The target is a tetratricopeptide repeat protein from Psychrobacter.

Target sequence: MSTNHPIKYIISNKISMYQKNITPLIQSLLIATMLSSSLITSACSAESSNTPILSNQSTPTEIYKLGLAYYEGDSVPEDDDKAFKLFQKAADQGYAPAKHYLGIMYYEGIGVDQDYHKAFEWVQ

Starting minibinder: SKAERFEAYSKVAERVTEKKIRKVLEAAEKKGAEEAKKTEKEIEEILKQYERTLLFIRRVLNNN

Backbone model:
Amino acid sequence: MSTNHPIKYIISNKISMYQKNITPLIQSLLIATMLSSSLITSACSAESSNTPILSNQSTPTEIYKLGLAYYEGDSVPEDDDKAFKLFQKAADQGYAPAKHYLGIMYYEGIGVDQDYHKAFEWVQ
Amino acid sequence: SKAERFEAYSKVAERVTEKKIRKVLEAAEKKGAEEAKKTEKEIEEILKQYERTLLFIRRVLNNN
């Protein structure tokens, strides 16, 4: 019989403390970790070698989608610095989803040095 | 509209957090089961950051 109940209790309490709106994916990953030391089965994804190319006439939506591609490493190698620059370009053109990323990226220091004042400016 | 803006930021915070957790789990898979306790601690810190980010967003939007 396993006696790892104290660890499960600690993690369960932390889950309930952090957010009841945590996505089912995050919750499933946490539960799997708590139940065993075994890892989740990784999904094999085929990488696409297509690299999106921007033109001088690219729309904010197109710029944002390229930023997401770099942020996720979708069809391009993951690159938080490039994602940040593309989100900034789309946000400077008024595209709200890019502004949402900038606010959080500045707050957490993702792809850019952490800067709470810049985060505040973009969120307000 | 503040609730709508908070929800939009919350969805971005969720995606950011999911990416961090995915990378931690992918790294743990490559290193084997001995990393389980380290992985749990990393996930805890990621979730604490998620909570801090949501609190920051709520405070800024409430002051608007």

All structures and binding effects here are model predictions, not experimental findings.

The first mutant combines p.Ala33His, p.Glu44Arg and p.Phe56Ile. In the starting binder, our first reference, Ala33 has no stable contact, Glu44 forms a salt bridge with target Lys14, and Phe56 rests on target Tyr107, Ala119 and Phe120. Basically, the trio pushes predicted binding far downward. The binder shifts and His33 reaches target Leu30, but Arg44 loses the bridge and Ile56 keeps only Tyr107. Charge repulsion and a poorly filled hydrophobic patch are both plausible causes.

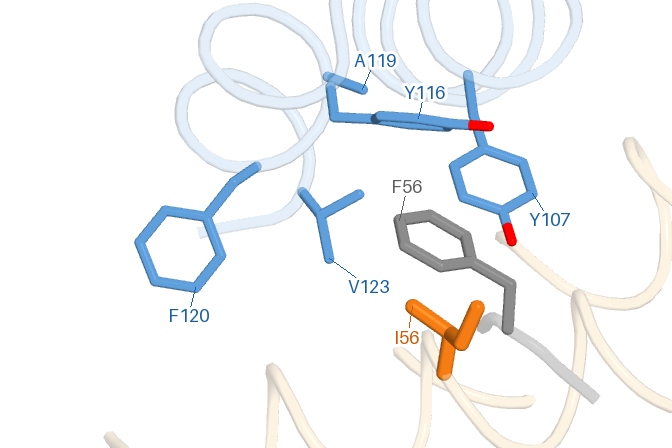
Binder p.Phe56Ile near target Tyr107, Ala119 and Phe120, with the old side chain gray, the new one orange and target residues blue. These views use one predicted model apiece and draw its polar contacts as dashes; the text counts only contacts that most of the models share.

Next come p.Glu29Arg and p.Leu47Met. Glu29 has no lasting partner, while Leu47 lies against target Tyr18. This variant is predicted to bring no gain and no loss, so the reference stands. In an adjusted pose, Arg29 meets target Thr33 and Met47 retains Tyr18, suggesting that flexible methionine can do leucine's job.

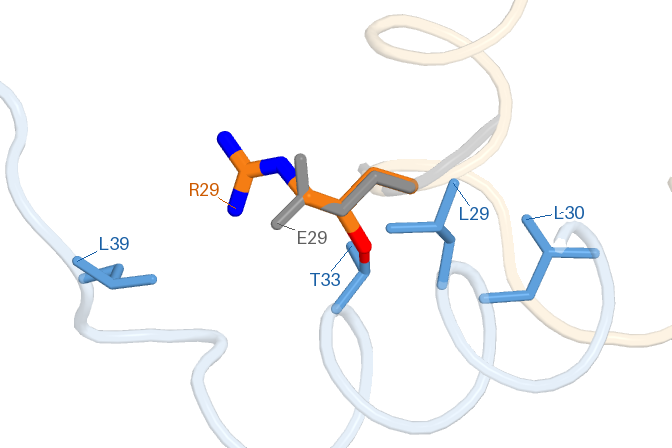
Binder p.Glu29Arg near target Leu29, Leu30 and Thr33, with the old binder overlaid on the new pose.

Now consider p.Arg15Tyr, p.Ala36Ser and p.Leu47Ile. Arg15 pairs with target Glu72 and hydrogen-bonds to target Tyr101, Ala36 is unengaged, and Leu47 touches target Tyr18. Bottom line: much poorer predicted binding, and no change of reference. The model cannot place this mutant reliably. Removing Arg15's charge is a reasonable suspect, though the mutations cannot be separated.

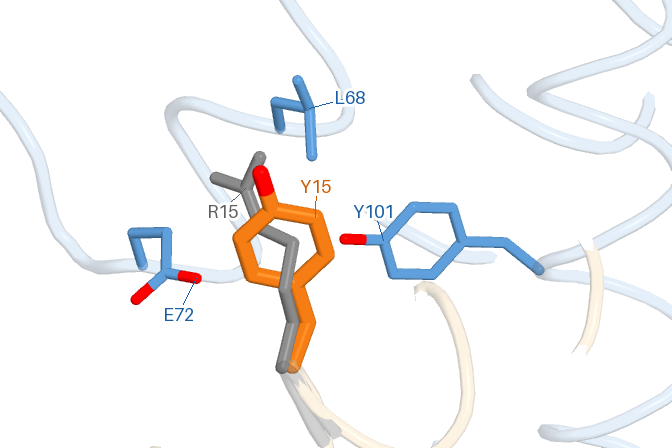
Binder p.Arg15Tyr near target Leu68, Glu72 and Tyr101, overlaid on the earlier pose.

Another mutant carries p.Lys19Phe, p.Ile21Met and p.Ile57Tyr. Lys19 lies along target Tyr71, hydrogen-bonds to its backbone, and bridges to target Glu78 and Asp80. Ile21 has no regular contact, and Ile57 meets target Val123. Flag on this set: a large predicted affinity loss, so it is discarded. No dependable pose emerges, perhaps because phenylalanine cannot supply lysine's polar interactions.

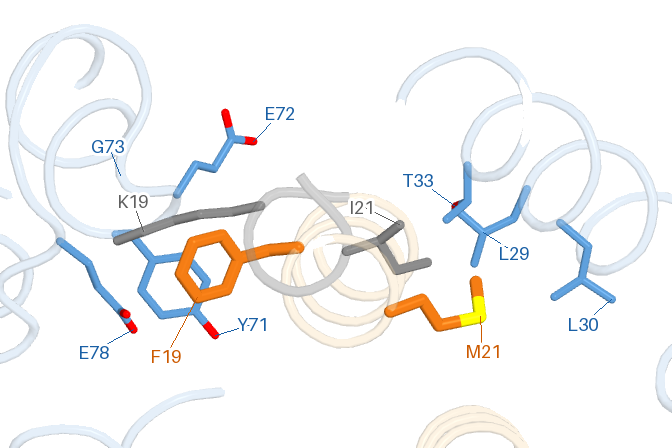
Binder p.Lys19Phe and p.Ile21Met, with target residues including Leu30, Tyr71 and Glu78.

Take p.Ala28Met with p.Val60Ile. Ala28 is unengaged, while Val60 sits against target Phe120, Val123 and Gln124. Basically, the pair pushes predicted binding downward and is set aside. The pose moves, Met28 finds target Ile26, and Ile60 keeps all three partners. These contacts do not explain the loss.

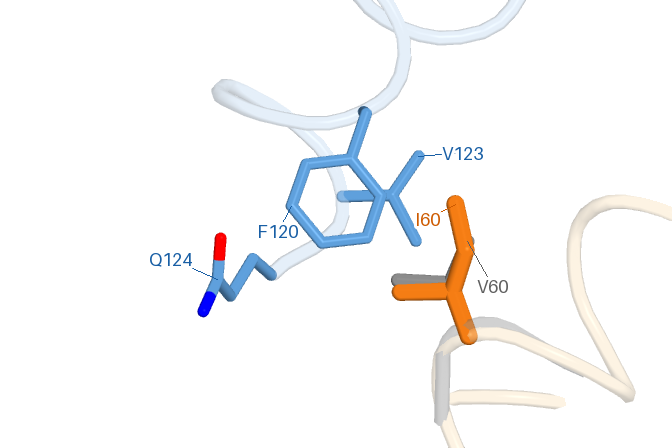
Binder p.Val60Ile near target Phe120, Val123 and Gln124, with the old binder overlaid on the new pose.

The mutations p.Lys20Arg and p.Gln49Lys both involve target Glu108, which Lys20 binds through a salt bridge and Gln49 leans on. This variant is a drop, predicted to bind worse. Arg20 preserves the bridge, but Lys49 only grazes Glu108, and the shift takes binder Leu47 off target Tyr18. Extra positive charge near an acid apparently need not make up for lost packing.

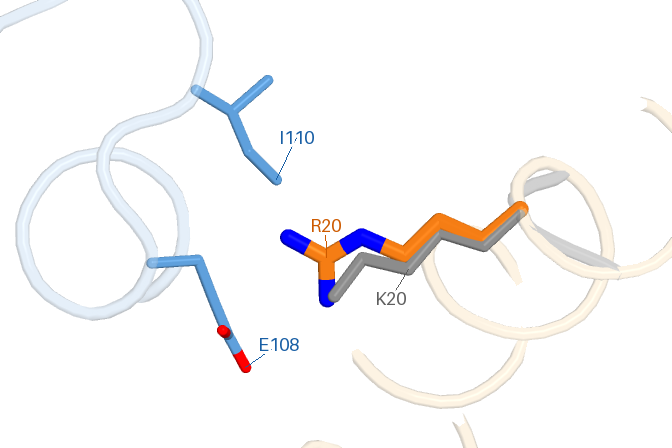
Binder p.Lys20Arg near target Glu108 and Ile110, with the old binder overlaid on the new pose.

Next are p.Ala8Val and p.Val12Arg. Ala8 touches target His100, and Val12 nestles against target His100, Tyr101 and Ile104. Bottom line: far poorer predicted binding, leaving the reference in place. There is no trustworthy pose to inspect, but long, charged arginine probably fits badly where compact valine sat.

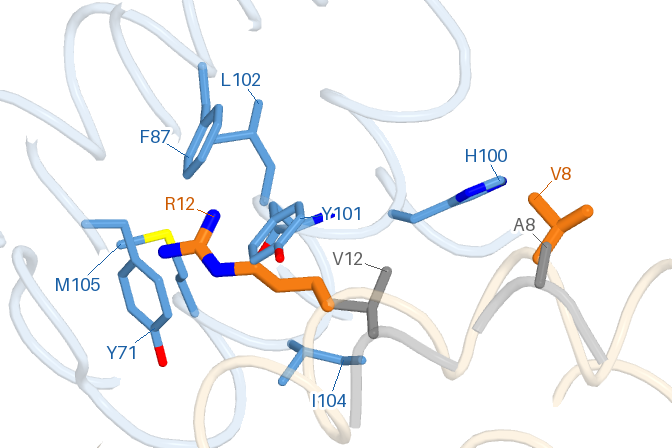
Binder p.Val12Arg and p.Ala8Val near target His100, Tyr101 and Ile104, overlaid on the earlier pose.

Now take p.Glu14Arg, p.Ala36Pro and p.Glu44Asp. Glu14 touches target Thr23, Ala36 has no partner, and Glu44 pairs with target Lys14. Flag on this set: a predicted affinity gain, making it the new reference. Arg14 meets target Leu29, Pro36 brushes target Ile10, and Asp44 keeps the salt bridge while hydrogen-bonding to target Tyr18. The repositioned binder gains packing against target Ile7 and Thr33, though its Arg15 loses the bond to target Tyr101. Broader hydrophobic contact may help, but no single mutation can be credited.

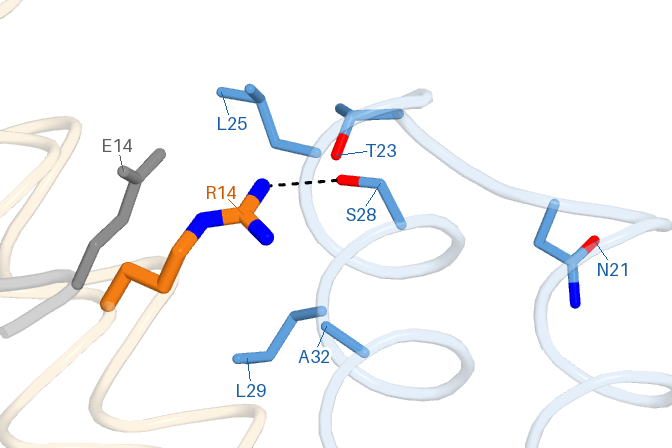
Binder p.Glu14Arg near target Thr23, Leu25 and Leu29.

On that background come p.Glu18Leu, p.Glu29Gln and p.Glu40Pro. Glu18 touches target Leu29, Glu29 touches target Ile7, and Glu40 contacts target Lys14, partly through a backbone hydrogen bond. Basically, these push predicted binding sharply downward and are not kept. Leu18 scarcely reaches its partner, Gln29 and Pro40 lose theirs, and binder Arg5 gives up its bonds to the backbone of target Val123 and Gln124. Proline lacks a backbone NH and may distort the second helix here.

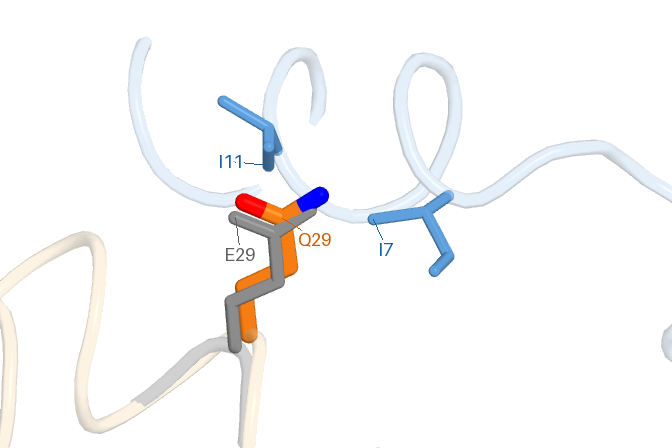
Binder p.Glu29Gln near target Ile7 and Ile11, with the old binder overlaid on the new pose.

Consider p.Glu40Arg with p.Glu51Arg. Glu40 contacts target Lys14, and Glu51 rests on target Ile26. This variant is a keeper, predicted to bind better, and becomes the reference. Arg40 lies across target Ile10 and Lys14, Arg51 has no steady partner, and binder Arg14 moves from target Leu29 to target Leu25. Arginine's long hydrocarbon stem may provide useful packing at position 40, although the altered overall charge could also matter.

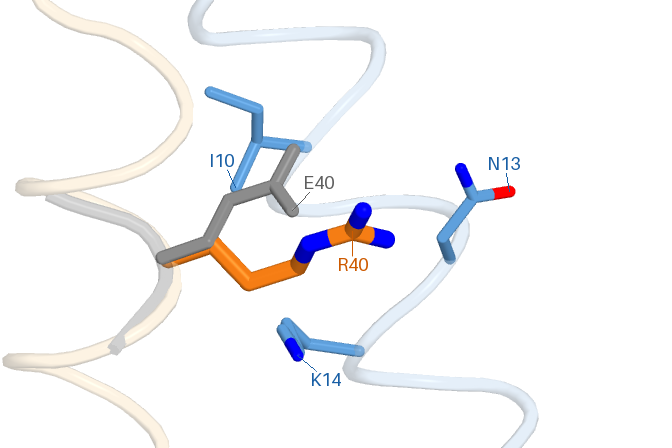
Binder p.Glu40Arg near target Ile10, Asn13 and Lys14.

The next mutant pairs p.Leu25Ser with p.Phe56Trp. Binder Leu25 touches target Ile11, and Phe56 covers target Tyr107, Ala119 and Phe120. Bottom line: predicted binding is essentially unaffected, and the reference stays. Ser25 loses its contact, while Trp56 keeps the whole patch and adds target Val123 as the pose adjusts. A larger ring seems to fit, though a gain and a loss may be cancelling.

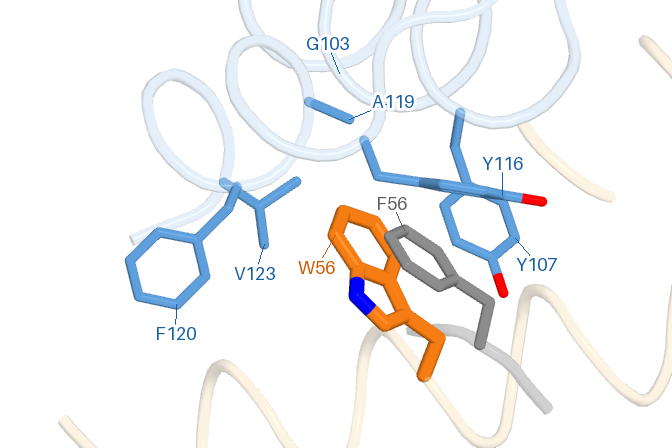
Binder p.Phe56Trp near target Tyr107, Ala119, Phe120 and Val123.

Then come p.Ala8Leu and p.Arg14Val. Ala8 meets target His100, and Arg14 lies on target Leu25 and Ile26. Flag on this pair: probably a no-op for predicted affinity, so it is not adopted. Leu8 retains His100, and Val14 only skims target Leu29. Both sites appear tolerant, which points toward Val12 as the sensitive residue in the earlier mutant altering positions 8 and 12.

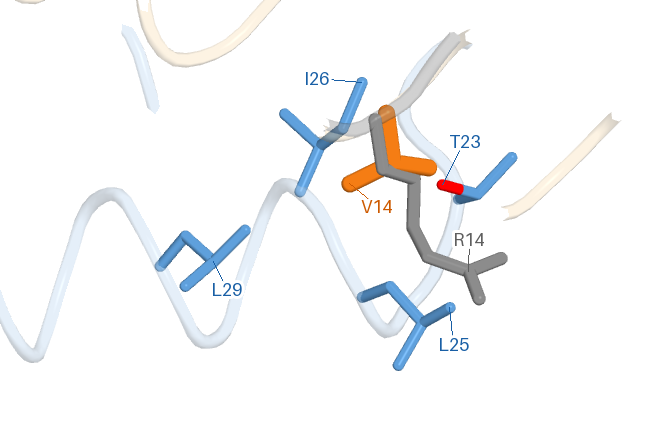
Binder p.Arg14Val near target Leu25, Ile26 and Leu29.

Now examine p.Val12Thr and p.Arg14Glu. Val12 contacts target His100, Tyr101 and Ile104, and Arg14 contacts target Leu25 and Ile26. Basically, the pair pushes predicted binding nowhere, and the reference holds. In a shifted pose, Thr12 keeps all three partners, probably because it shares valine's branched shape. Glu14 settles on target Leu29, so a positive charge there looks dispensable.

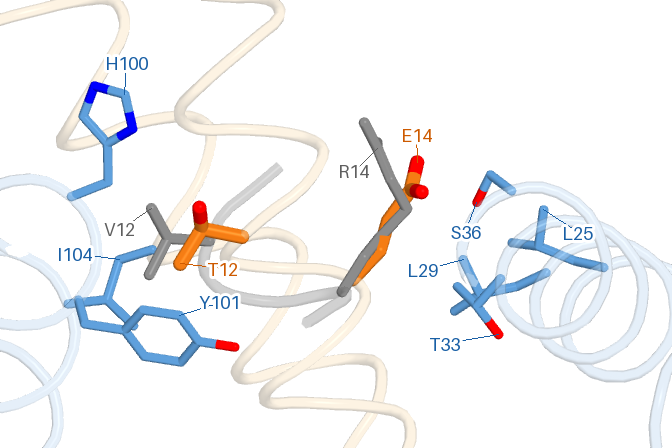
Binder p.Val12Thr and p.Arg14Glu, with target residues including Leu29, His100, Tyr101 and Ile104.

Next are p.Ala28Phe and p.Pro36Ala. Ala28 lightly touches target Ile7, and Pro36 sits against target Ile10. This variant is a drop, predicted to bind far worse. The binder moves, and neither new residue holds a contact. Proline's rigid ring may both pack and shape the start of the second helix, but added bulk at position 28 could also be responsible.

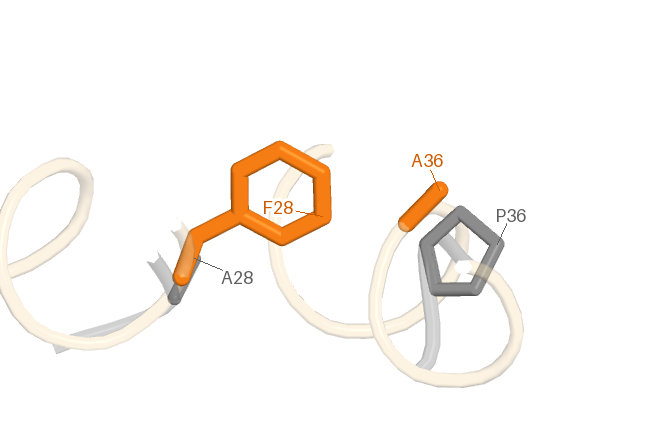
Binder p.Ala28Phe and p.Pro36Ala, with the old binder overlaid on the new pose and no target residue near enough to draw.

Take p.Val12Leu with p.Lys19Leu. Val12 fits against target His100, Tyr101 and Ile104, while Lys19 engages target Tyr71, Glu78 and Asp80. Bottom line: much poorer predicted binding, so neither is retained. Again the model finds no reliable placement. Leucine may be too large at position 12, and it cannot form salt bridges at position 19.

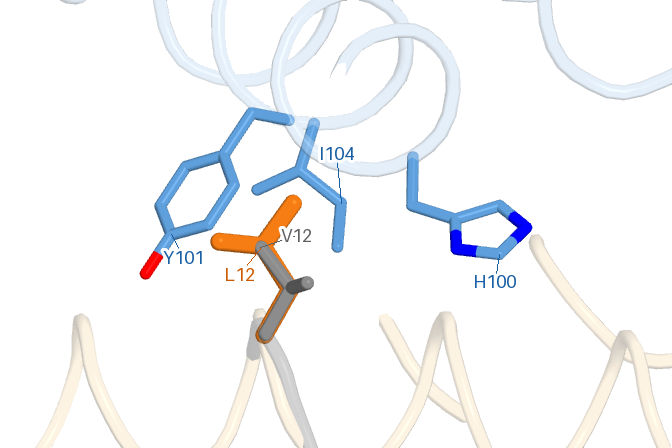
Binder p.Val12Leu near target His100, Tyr101 and Ile104, overlaid on the earlier pose.

Another mutant joins p.Arg15Phe and p.Asn64Leu. Arg15 bonds to target Glu72 and Tyr101, while terminal Asn64 just reaches target Gln124. Flag on this pair: a large predicted affinity loss, so it is rejected. Phe15 merely leans on Glu72, Leu64 has no partner, and the displaced binder loses packing on target Leu29, His100 and Val123. As with tyrosine earlier, an aromatic ring seems a poor substitute for Arg15's charge.

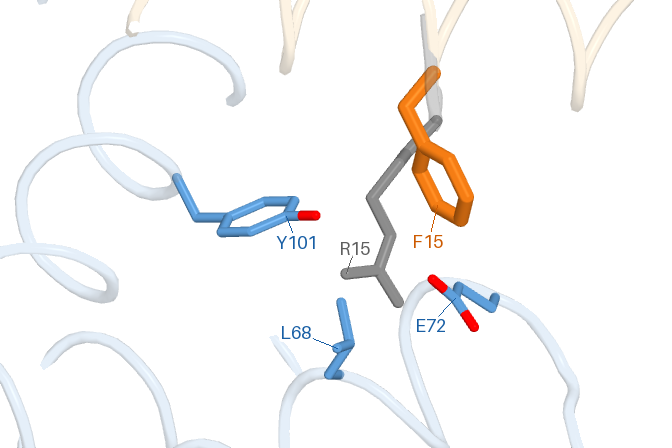
Binder p.Arg15Phe near target Leu68, Glu72 and Tyr101.

Consider p.Arg14Glu alongside p.Pro36Leu. Arg14 rests on target Leu25 and Ile26, and Pro36 on target Ile10. Basically, this pair pushes predicted binding steeply downward and is left behind. Neither replacement keeps a stable contact. Since Glu14 was tolerated in another mutant, losing the proline is the likelier cause.

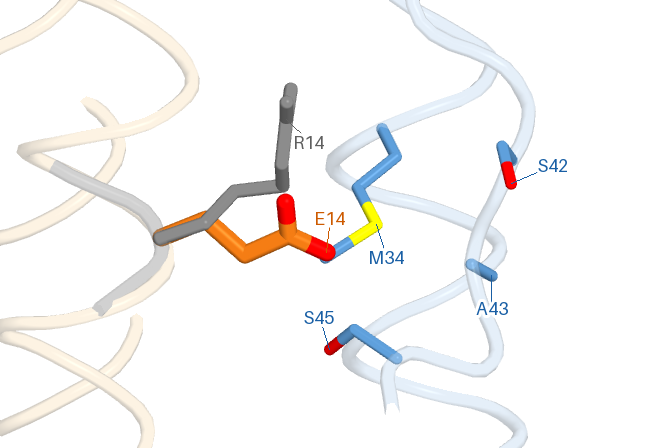
Binder p.Arg14Glu with target Met34, Ser42, Ala43 and Ser45, the old binder overlaid on the new pose.

The best design carries p.Glu14Arg, p.Ala36Pro, p.Glu40Arg, p.Glu44Asp and p.Glu51Arg. It is predicted to bind far better than the start, with a confidently modelled interface.

Final minibinder: SKAERFEAYSKVARRVTEKKIRKVLEAAEKKGAEEPKKTRKEIDEILKQYRRTLLFIRRVLNNN

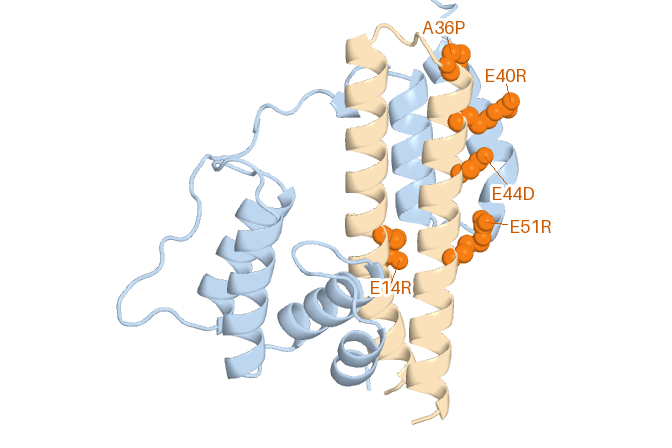
The final complex, with the target pale blue, the binder pale orange and side chains that differ from the start as orange spheres.

What does this target want? The evidence comes from combined mutations, but the predictions favor positive charge at binder positions 15 and 19, facing target Glu72, Glu78 and Asp80. They favor a small branched residue at 12, against target His100, Tyr101 and Ile104, and a large aromatic at 56, over target Tyr107, Ala119 and Phe120. Around target Ile10 and Lys14, they favor proline at 36, arginine at 40 and an acid at 44. Binder Arg5, Tyr9, Thr53, Ile57 and Leu61 also support the modelled interface, while positions 8 and 14 allow some variety.

The predictions discourage uncharged replacements at 15 or 19, larger residues at 12 or 28, isoleucine at 56, arginine at 44, proline at 40, and giving up the proline at 36.